# Nanobody mutations against a MoaD/ThiS family protein

The target is a MoaD/ThiS family protein from a Deltaproteobacteria bacterium.

Target sequence: MARVRVKLAGMIERRMVNQVYEEELEKELRLKELFERLDKKGGRSKRYFKQMLKLPIQPVLLINGEQSDLPEALEKVVKDGDEIALLMPMAGG

Starting nanobody, numbered sequentially along the chain: DVQLQESGGGLVQAGGSLRLSCAASGSISSFRAIGWWRQAPGKEREFVARIDRFGKIKLADSVKGRFTISIDSAENTLALQMNRLKPEDTAVYYCFAWDGDTYWGQGTQVTVSS

Predicted structure:
């Protein structure tokens, strides 16, 4: 059983989205499955993780404060205590 | 609907070479990443290599210097050239594509005998 915190932030369809989720996982989930689970809770019009991953500018994925490569990090198993952020990249630095 | 089909797997002796191909039903240039994963018996699926839409390549440390990934845009195929094969490379090799969603092929068996 894992407790995880997920942050999603960025501009989606000209609207700023800033969401924080706290989840208890009773079974092992890969990161992509966690994002799908969170999107299902928000309903079809609010599939923010899917929308963020499909944006023309690829988002930044942080796991415990460190940048992880997409798409391969999506296949990794989420661990207890993980802090995950999917963020719109900063322009120009 | 995206379909990926691997070919080129087989049995090869250690030190040998093998070339895998992956044919895609849609344009390969439309994906953000395309590449290969593998799964050995009793192990979790392992990243091998990918190439992104800008041509940037990432290889797993275990295959660097031995494997080369490439795209043939004219044939709409992805290739994995595997040289100096080791028994540890024995696995089912899966083609994958990613555009925000992940698509997998059915896999092709590679067996490296000592």

All structures and binding outcomes here come from computation, not from experiment.

## A33->S and W98->Y

What do A33->S in CDR1 and W98->Y in CDR3 do to the starting binder?

Result: The pair is predicted to strengthen binding and becomes the running best. S33 only grazes target P71, while Y98 keeps tryptophan's contacts with target L70, P71 and L74 but loses Q58. Binder R50 gains a salt bridge to target D69, and binder T102 a hydrogen bond to target K32. Neither mutation can be credited alone.

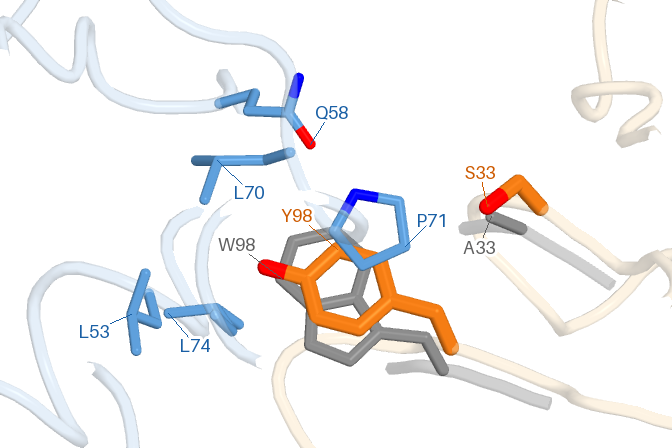
W98->Y and A33->S near target Q58, L70, P71 and L74, with old side chains gray, new ones orange and target residues blue. Each close-up shows one of several predicted models, with close polar atoms joined by dashes; the text goes by what most predictions agree on, which may be fewer bonds.

## D99->R

How does reversing a CDR3 charge with D99->R play out?

Result: The variant is much less likely to bind, by the model. D99 forms a salt bridge with target K54. Arginine probably turns that attraction into repulsion, and the binder cannot be placed reliably.

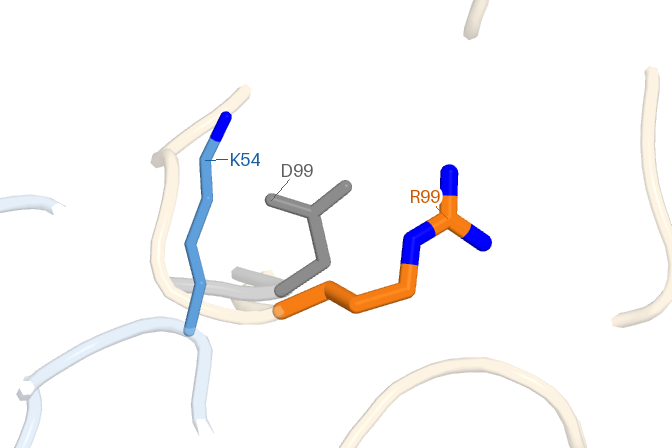
D99->R beside target K54.

## F96->L and Y98->N

What happens when F96->L and Y98->N replace two CDR3 rings?

Result: Binding is predicted to weaken greatly. Binder position 96 trades target P71 for E75, and N98 retains P71 but loses L70 and L74. Smaller side chains apparently cover this hydrophobic patch poorly.

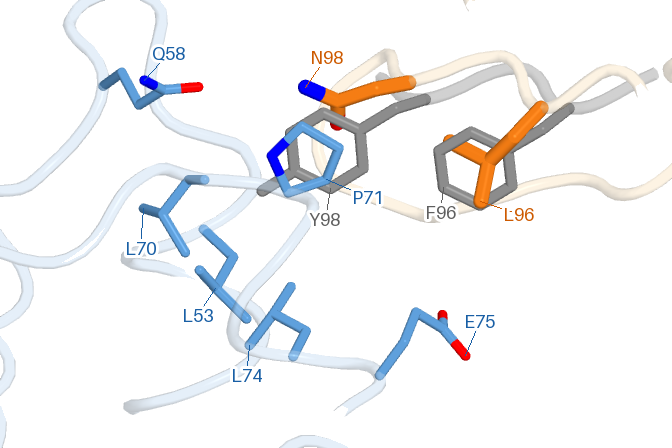
F96->L and Y98->N near target L70, P71, L74 and E75.

## G100->M and T102->N

How does CDR3 respond to G100->M with T102->N?

Result: The pair is predicted to be severely damaging, leaving the binder's position uncertain. G100 only brushes target L53 and K54, while T102 hydrogen-bonds to target K32. Added bulk or a disturbed bond could be responsible.

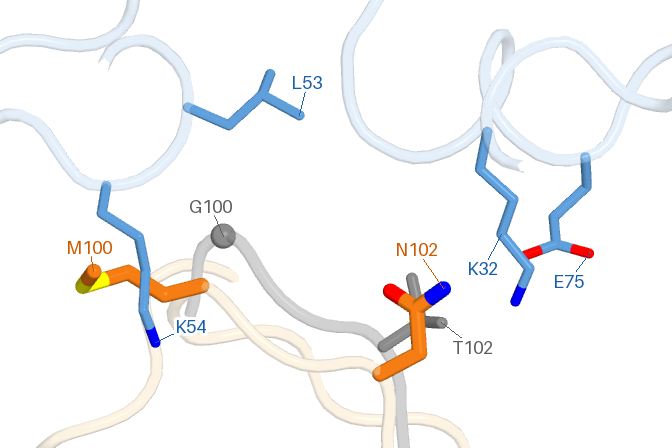
G100->M and T102->N, overlaid on the earlier pose, near target K32, L53 and K54.

## Y98->F and D101->Q

What follows when Y98->F removes a hydroxyl and D101->Q a charge?

Result: This is expected to be a far weaker binder, with no dependable pose. Phenylalanine could still cover target L70, P71 and L74, but glutamine cannot reproduce D101's salt bridge with target K54, a plausible cause.

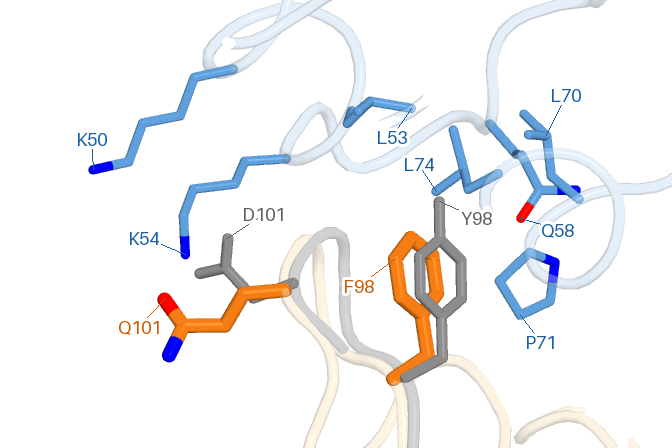
Y98->F and D101->Q near target K50, K54, P71 and L74.

## R53->A and Y98->G

What comes of trimming CDR2 and CDR3 with R53->A and Y98->G?

Result: Predicted binding weakens sharply, and no convincing complex emerges. Binder R53 hardly reaches target P56 here, so losing Y98's ring against target L70, P71 and L74 seems the likelier cause.

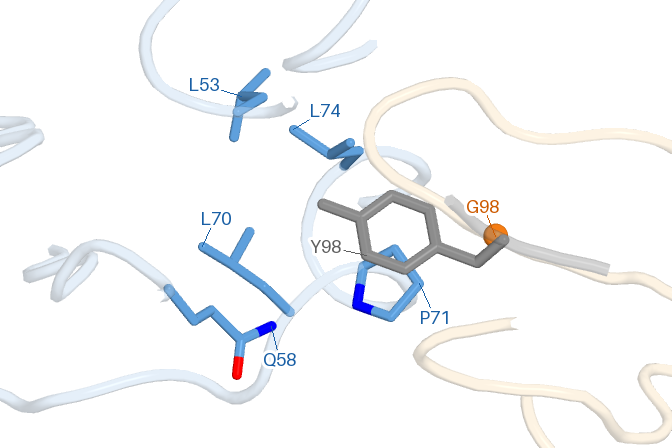
Y98->G near target L70, P71 and L74.

## S30->L and R32->K

How do S30->L and R32->K in CDR1 compare with the running best?

Result: They are predicted to be tolerated, without gain, and are not kept. Like arginine, the binder's new lysine hydrogen-bonds to the backbone of target L53 and L55, and it also bonds to target Q58. Neither residue at binder position 30 makes lasting contact.

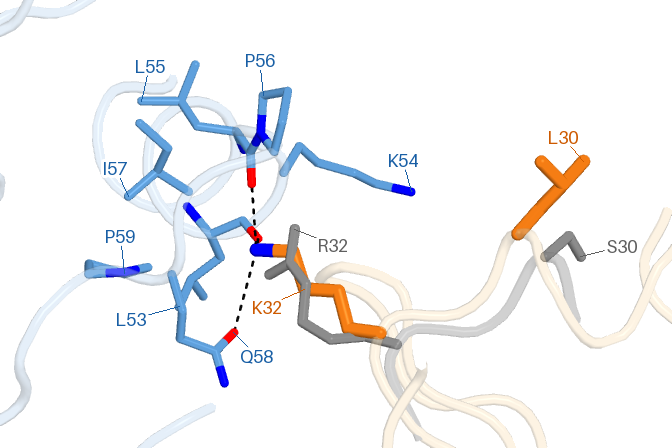
S30->L and R32->K near target L53, L55 and Q58.

## R50->Y and F96->D

What is the effect of R50->Y in CDR2 with F96->D in CDR3?

Result: By the model, binding becomes far less likely, and the pose is unresolved. Tyrosine cannot replace binder R50's salt bridges to target D69 and E72. Aspartate removes a ring from target P71 and adds negative charge near an acidic surface. Either could hurt.

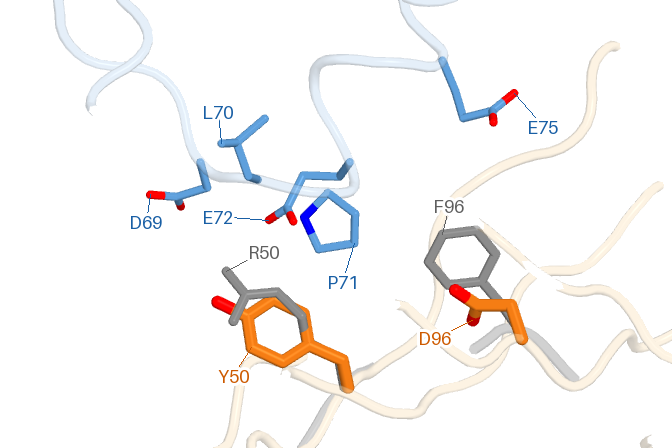
R50->Y and F96->D near target D69, P71, E72 and E75.

## S29->V and R32->K

What if R32->K is paired with S29->V?

Result: Predicted binding is about unchanged, and the running best stays. Binder position 29 has no consistent contact either way. Lysine preserves the bonds to the backbone of target L53 and L55, which may explain the tolerance, though the Q58 contact disappears.

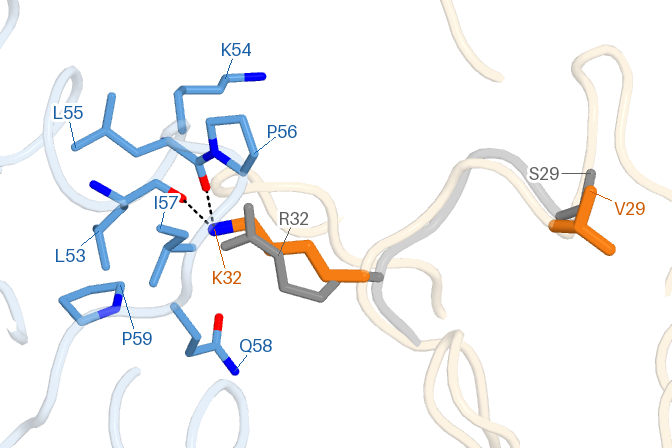
S29->V and R32->K near target L53, L55 and Q58.

## R32->I and T102->W

How does the binder fare with R32->I and T102->W?

Result: It is expected to be much weaker, and its placement is unreliable. Isoleucine's side chain cannot bond to the backbone of target L53 and L55, and bulky tryptophan replaces the threonine bonded to target K32. Their effects cannot be separated.

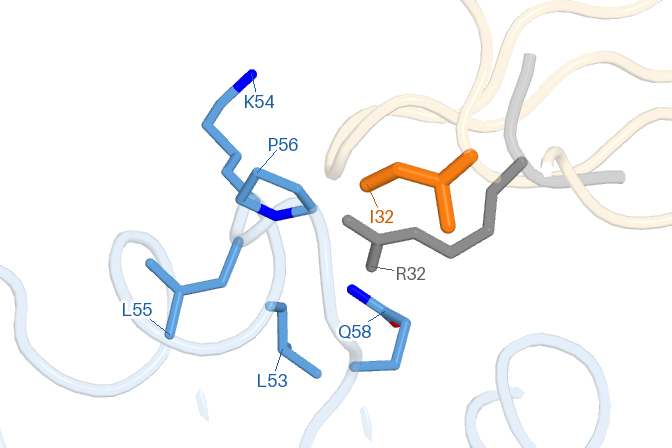
R32->I near target L53, L55 and Q58.

## R50->Y and T102->N

What does combining R50->Y with T102->N do?

Result: The combination is predicted to be highly damaging, with no trustworthy pose. It removes binder R50's salt bridges to target D69 and E72 and alters the partner of target K32. Neither mutation is tested alone, so the blame remains uncertain.

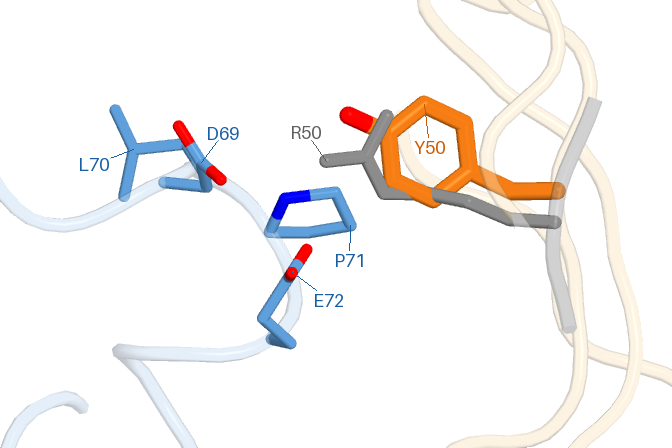
R50->Y near target D69 and E72.

## R32->F

What happens when R32->F alone puts a ring in CDR1?

Result: The mutation is predicted to be advantageous and joins the running best. Phenylalanine gives up the backbone hydrogen bonds and lies against target K54, L55, P56 and Q58. Binder Y98 also gains packing and a hydrogen bond with Q58. A flat ring seems to suit this loop better than a flexible, charged chain.

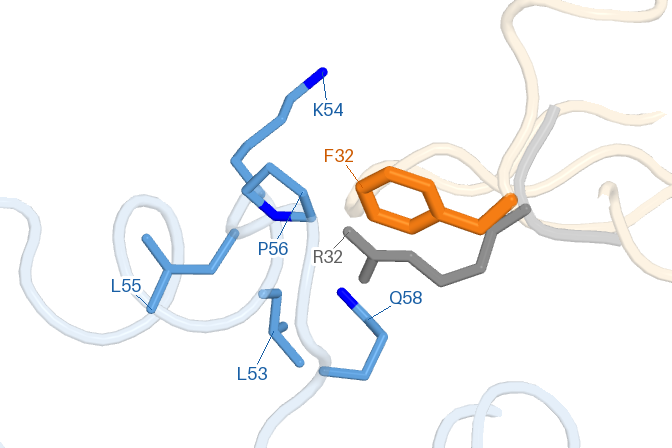
R32->F near target K54, L55, P56 and Q58.

## Y98->W

How does restoring the original residue with Y98->W compare?

Result: Binding is predicted to weaken. Tryptophan still hydrogen-bonds to target Q58, touches P71 and L74, and adds L53. However, it loses its packing against Q58, and binder T102 loses its bond to target K32. The larger ring may fit less neatly.

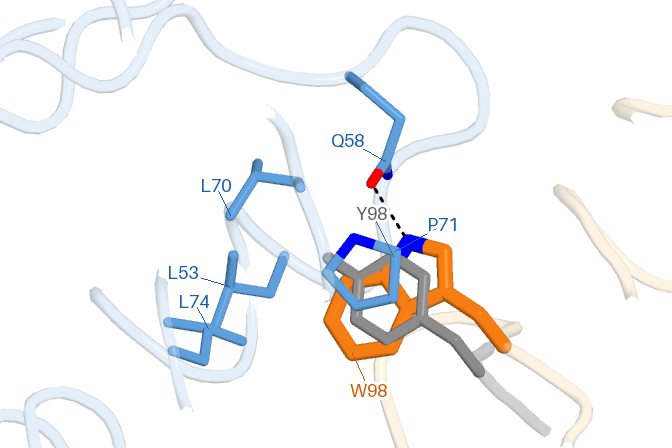
Y98->W near target L53, Q58, P71 and L74.

## G100->M

What does G100->M do by itself?

Result: It makes binding much less likely, by the model, and no clear pose remains. Glycine's slight contact with target L53 and K54 does not explain this. CDR3 may need its flexibility or lack room for a side chain.

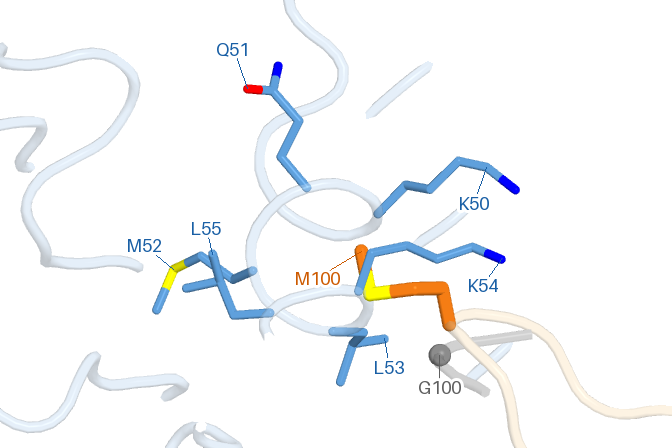
G100->M, overlaid on the earlier pose, near target L53 and K54.

## Y98->F

What is the effect of Y98->F alone?

Result: The variant is expected to be a weaker binder. The ring stays against target P71 and L74 but loses both packing and hydrogen bond with Q58, while binder F32 loses target L55. Tyrosine's hydroxyl probably helps seat the ring.

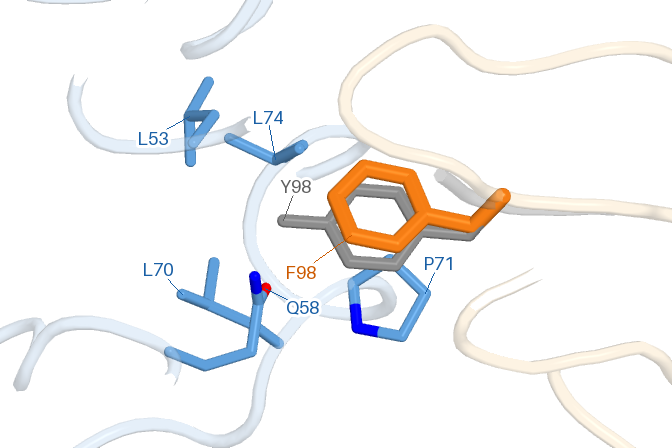
Y98->F near target Q58, P71 and L74.

## S33->A and R53->I

What follows from S33->A in CDR1 with R53->I in CDR2?

Result: A large weakening of binding is predicted. A33 regains contact with target P71, but isoleucine loses binder R53's packing and backbone hydrogen bond with target P56. That lost anchor may matter, although the reversal at 33 could contribute.

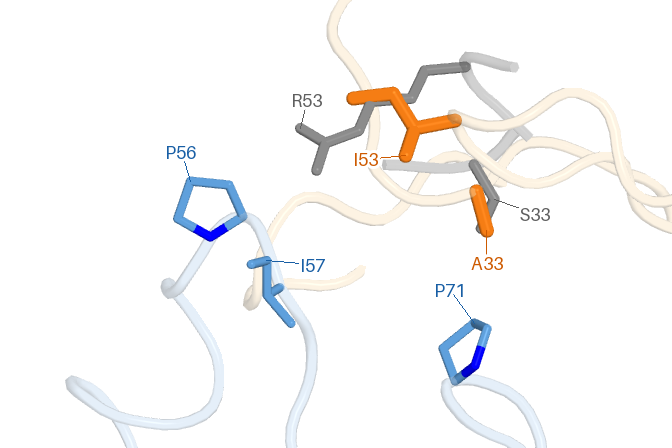
S33->A and R53->I near target P56 and P71.

## F31->L and F96->Y

How do F31->L in CDR1 and F96->Y in CDR3 change the outlook?

Result: This variant is expected to be a much stronger binder and becomes the running best. Y96 keeps target P71 and adds packing and a hydrogen bond with target E75. Binder position 31 makes no lasting contact, so tyrosine is the likelier contributor, though it is not isolated.

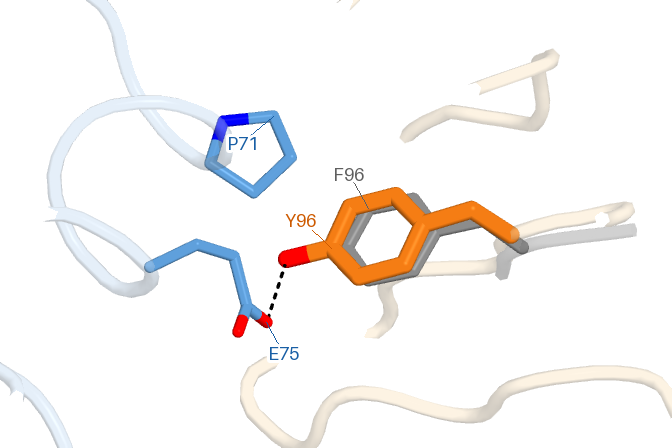
F96->Y near target P71 and E75.

## T102->A and Y103->F

What if T102->A and Y103->F remove two CDR3 hydroxyls?

Result: The pair is predicted to be very damaging. Alanine loses the hydrogen bond to target K32, and binder position 103 loses a faint contact with target K54. The missing bond is the more evident explanation.

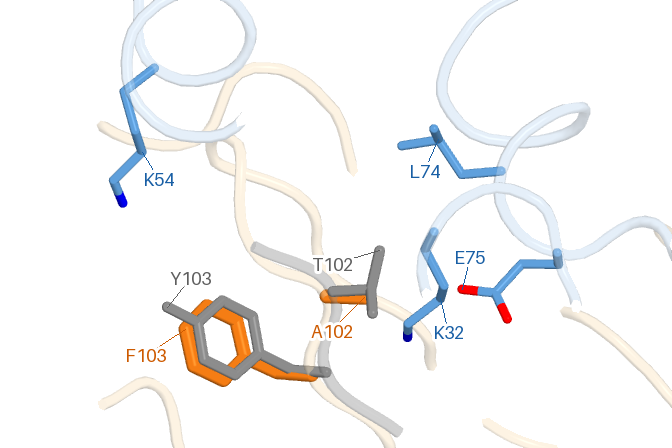
T102->A and Y103->F near target K32 and K54.

## Y96->W and Y98->V

How does the binder respond to Y96->W with Y98->V?

Result: Binding is predicted to weaken substantially. W96 touches target P71 and E72 but loses E75, and V98 keeps only P71. Binder F32 shifts from target K54, P56 and Q58 toward L53, P59 and L70, suggesting that these rings depend on one another for position.

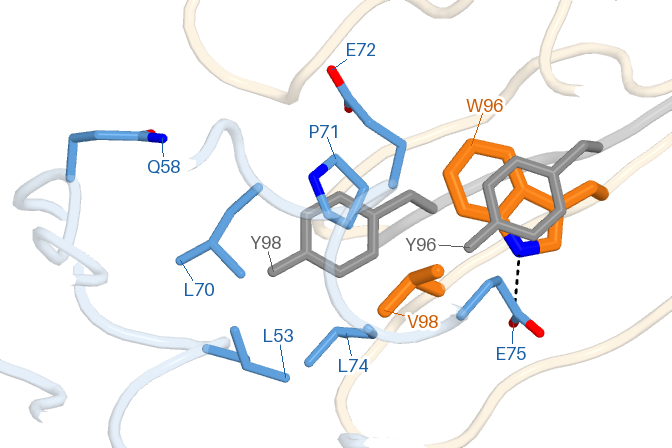
Y96->W and Y98->V near target Q58, P71, L74 and E75.

## The overall best design

The overall best carries F31->L, R32->F, A33->S, F96->Y and W98->Y. It has a confidently modelled interface and is expected to be a far stronger binder than the starting nanobody.

Final sequence: DVQLQESGGGLVQAGGSLRLSCAASGSISSLFSIGWWRQAPGKEREFVARIDRFGKIKLADSVKGRFTISIDSAENTLALQMNRLKPEDTAVYYCYAYDGDTYWGQGTQVTVSS

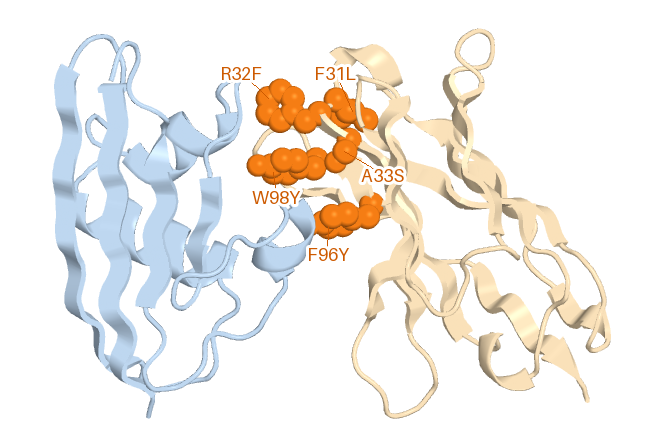
The final complex, with the target pale blue, the binder pale orange and side chains that differ from the start as orange spheres.

## What this target wants from a binder

The predictions favor three aromatic binder residues: F32 against the target's K54–Q58 loop, and Y96 and Y98 around target P71, their hydroxyls bonding to target E75 and Q58 respectively.

They also favor complementary charges. Binder D99 and D101 meet target K54, with D101 also reaching K50, while binder R50 meets target D69 and E72, supported by binder K58 at D69. Binder R53 bonds to the backbone of target P56, and binder T102 to target K32. The framework's W37, F47 and W104, never mutated here, cover target E72 and E75.

The predictions argue against a positive charge at binder position 99, methionine in place of G100, and exchanging Y98 for a larger or hydroxyl-free ring. Replacing binder R50, R53, Y96, D101 or T102 also looks risky, though that evidence comes only from paired mutations.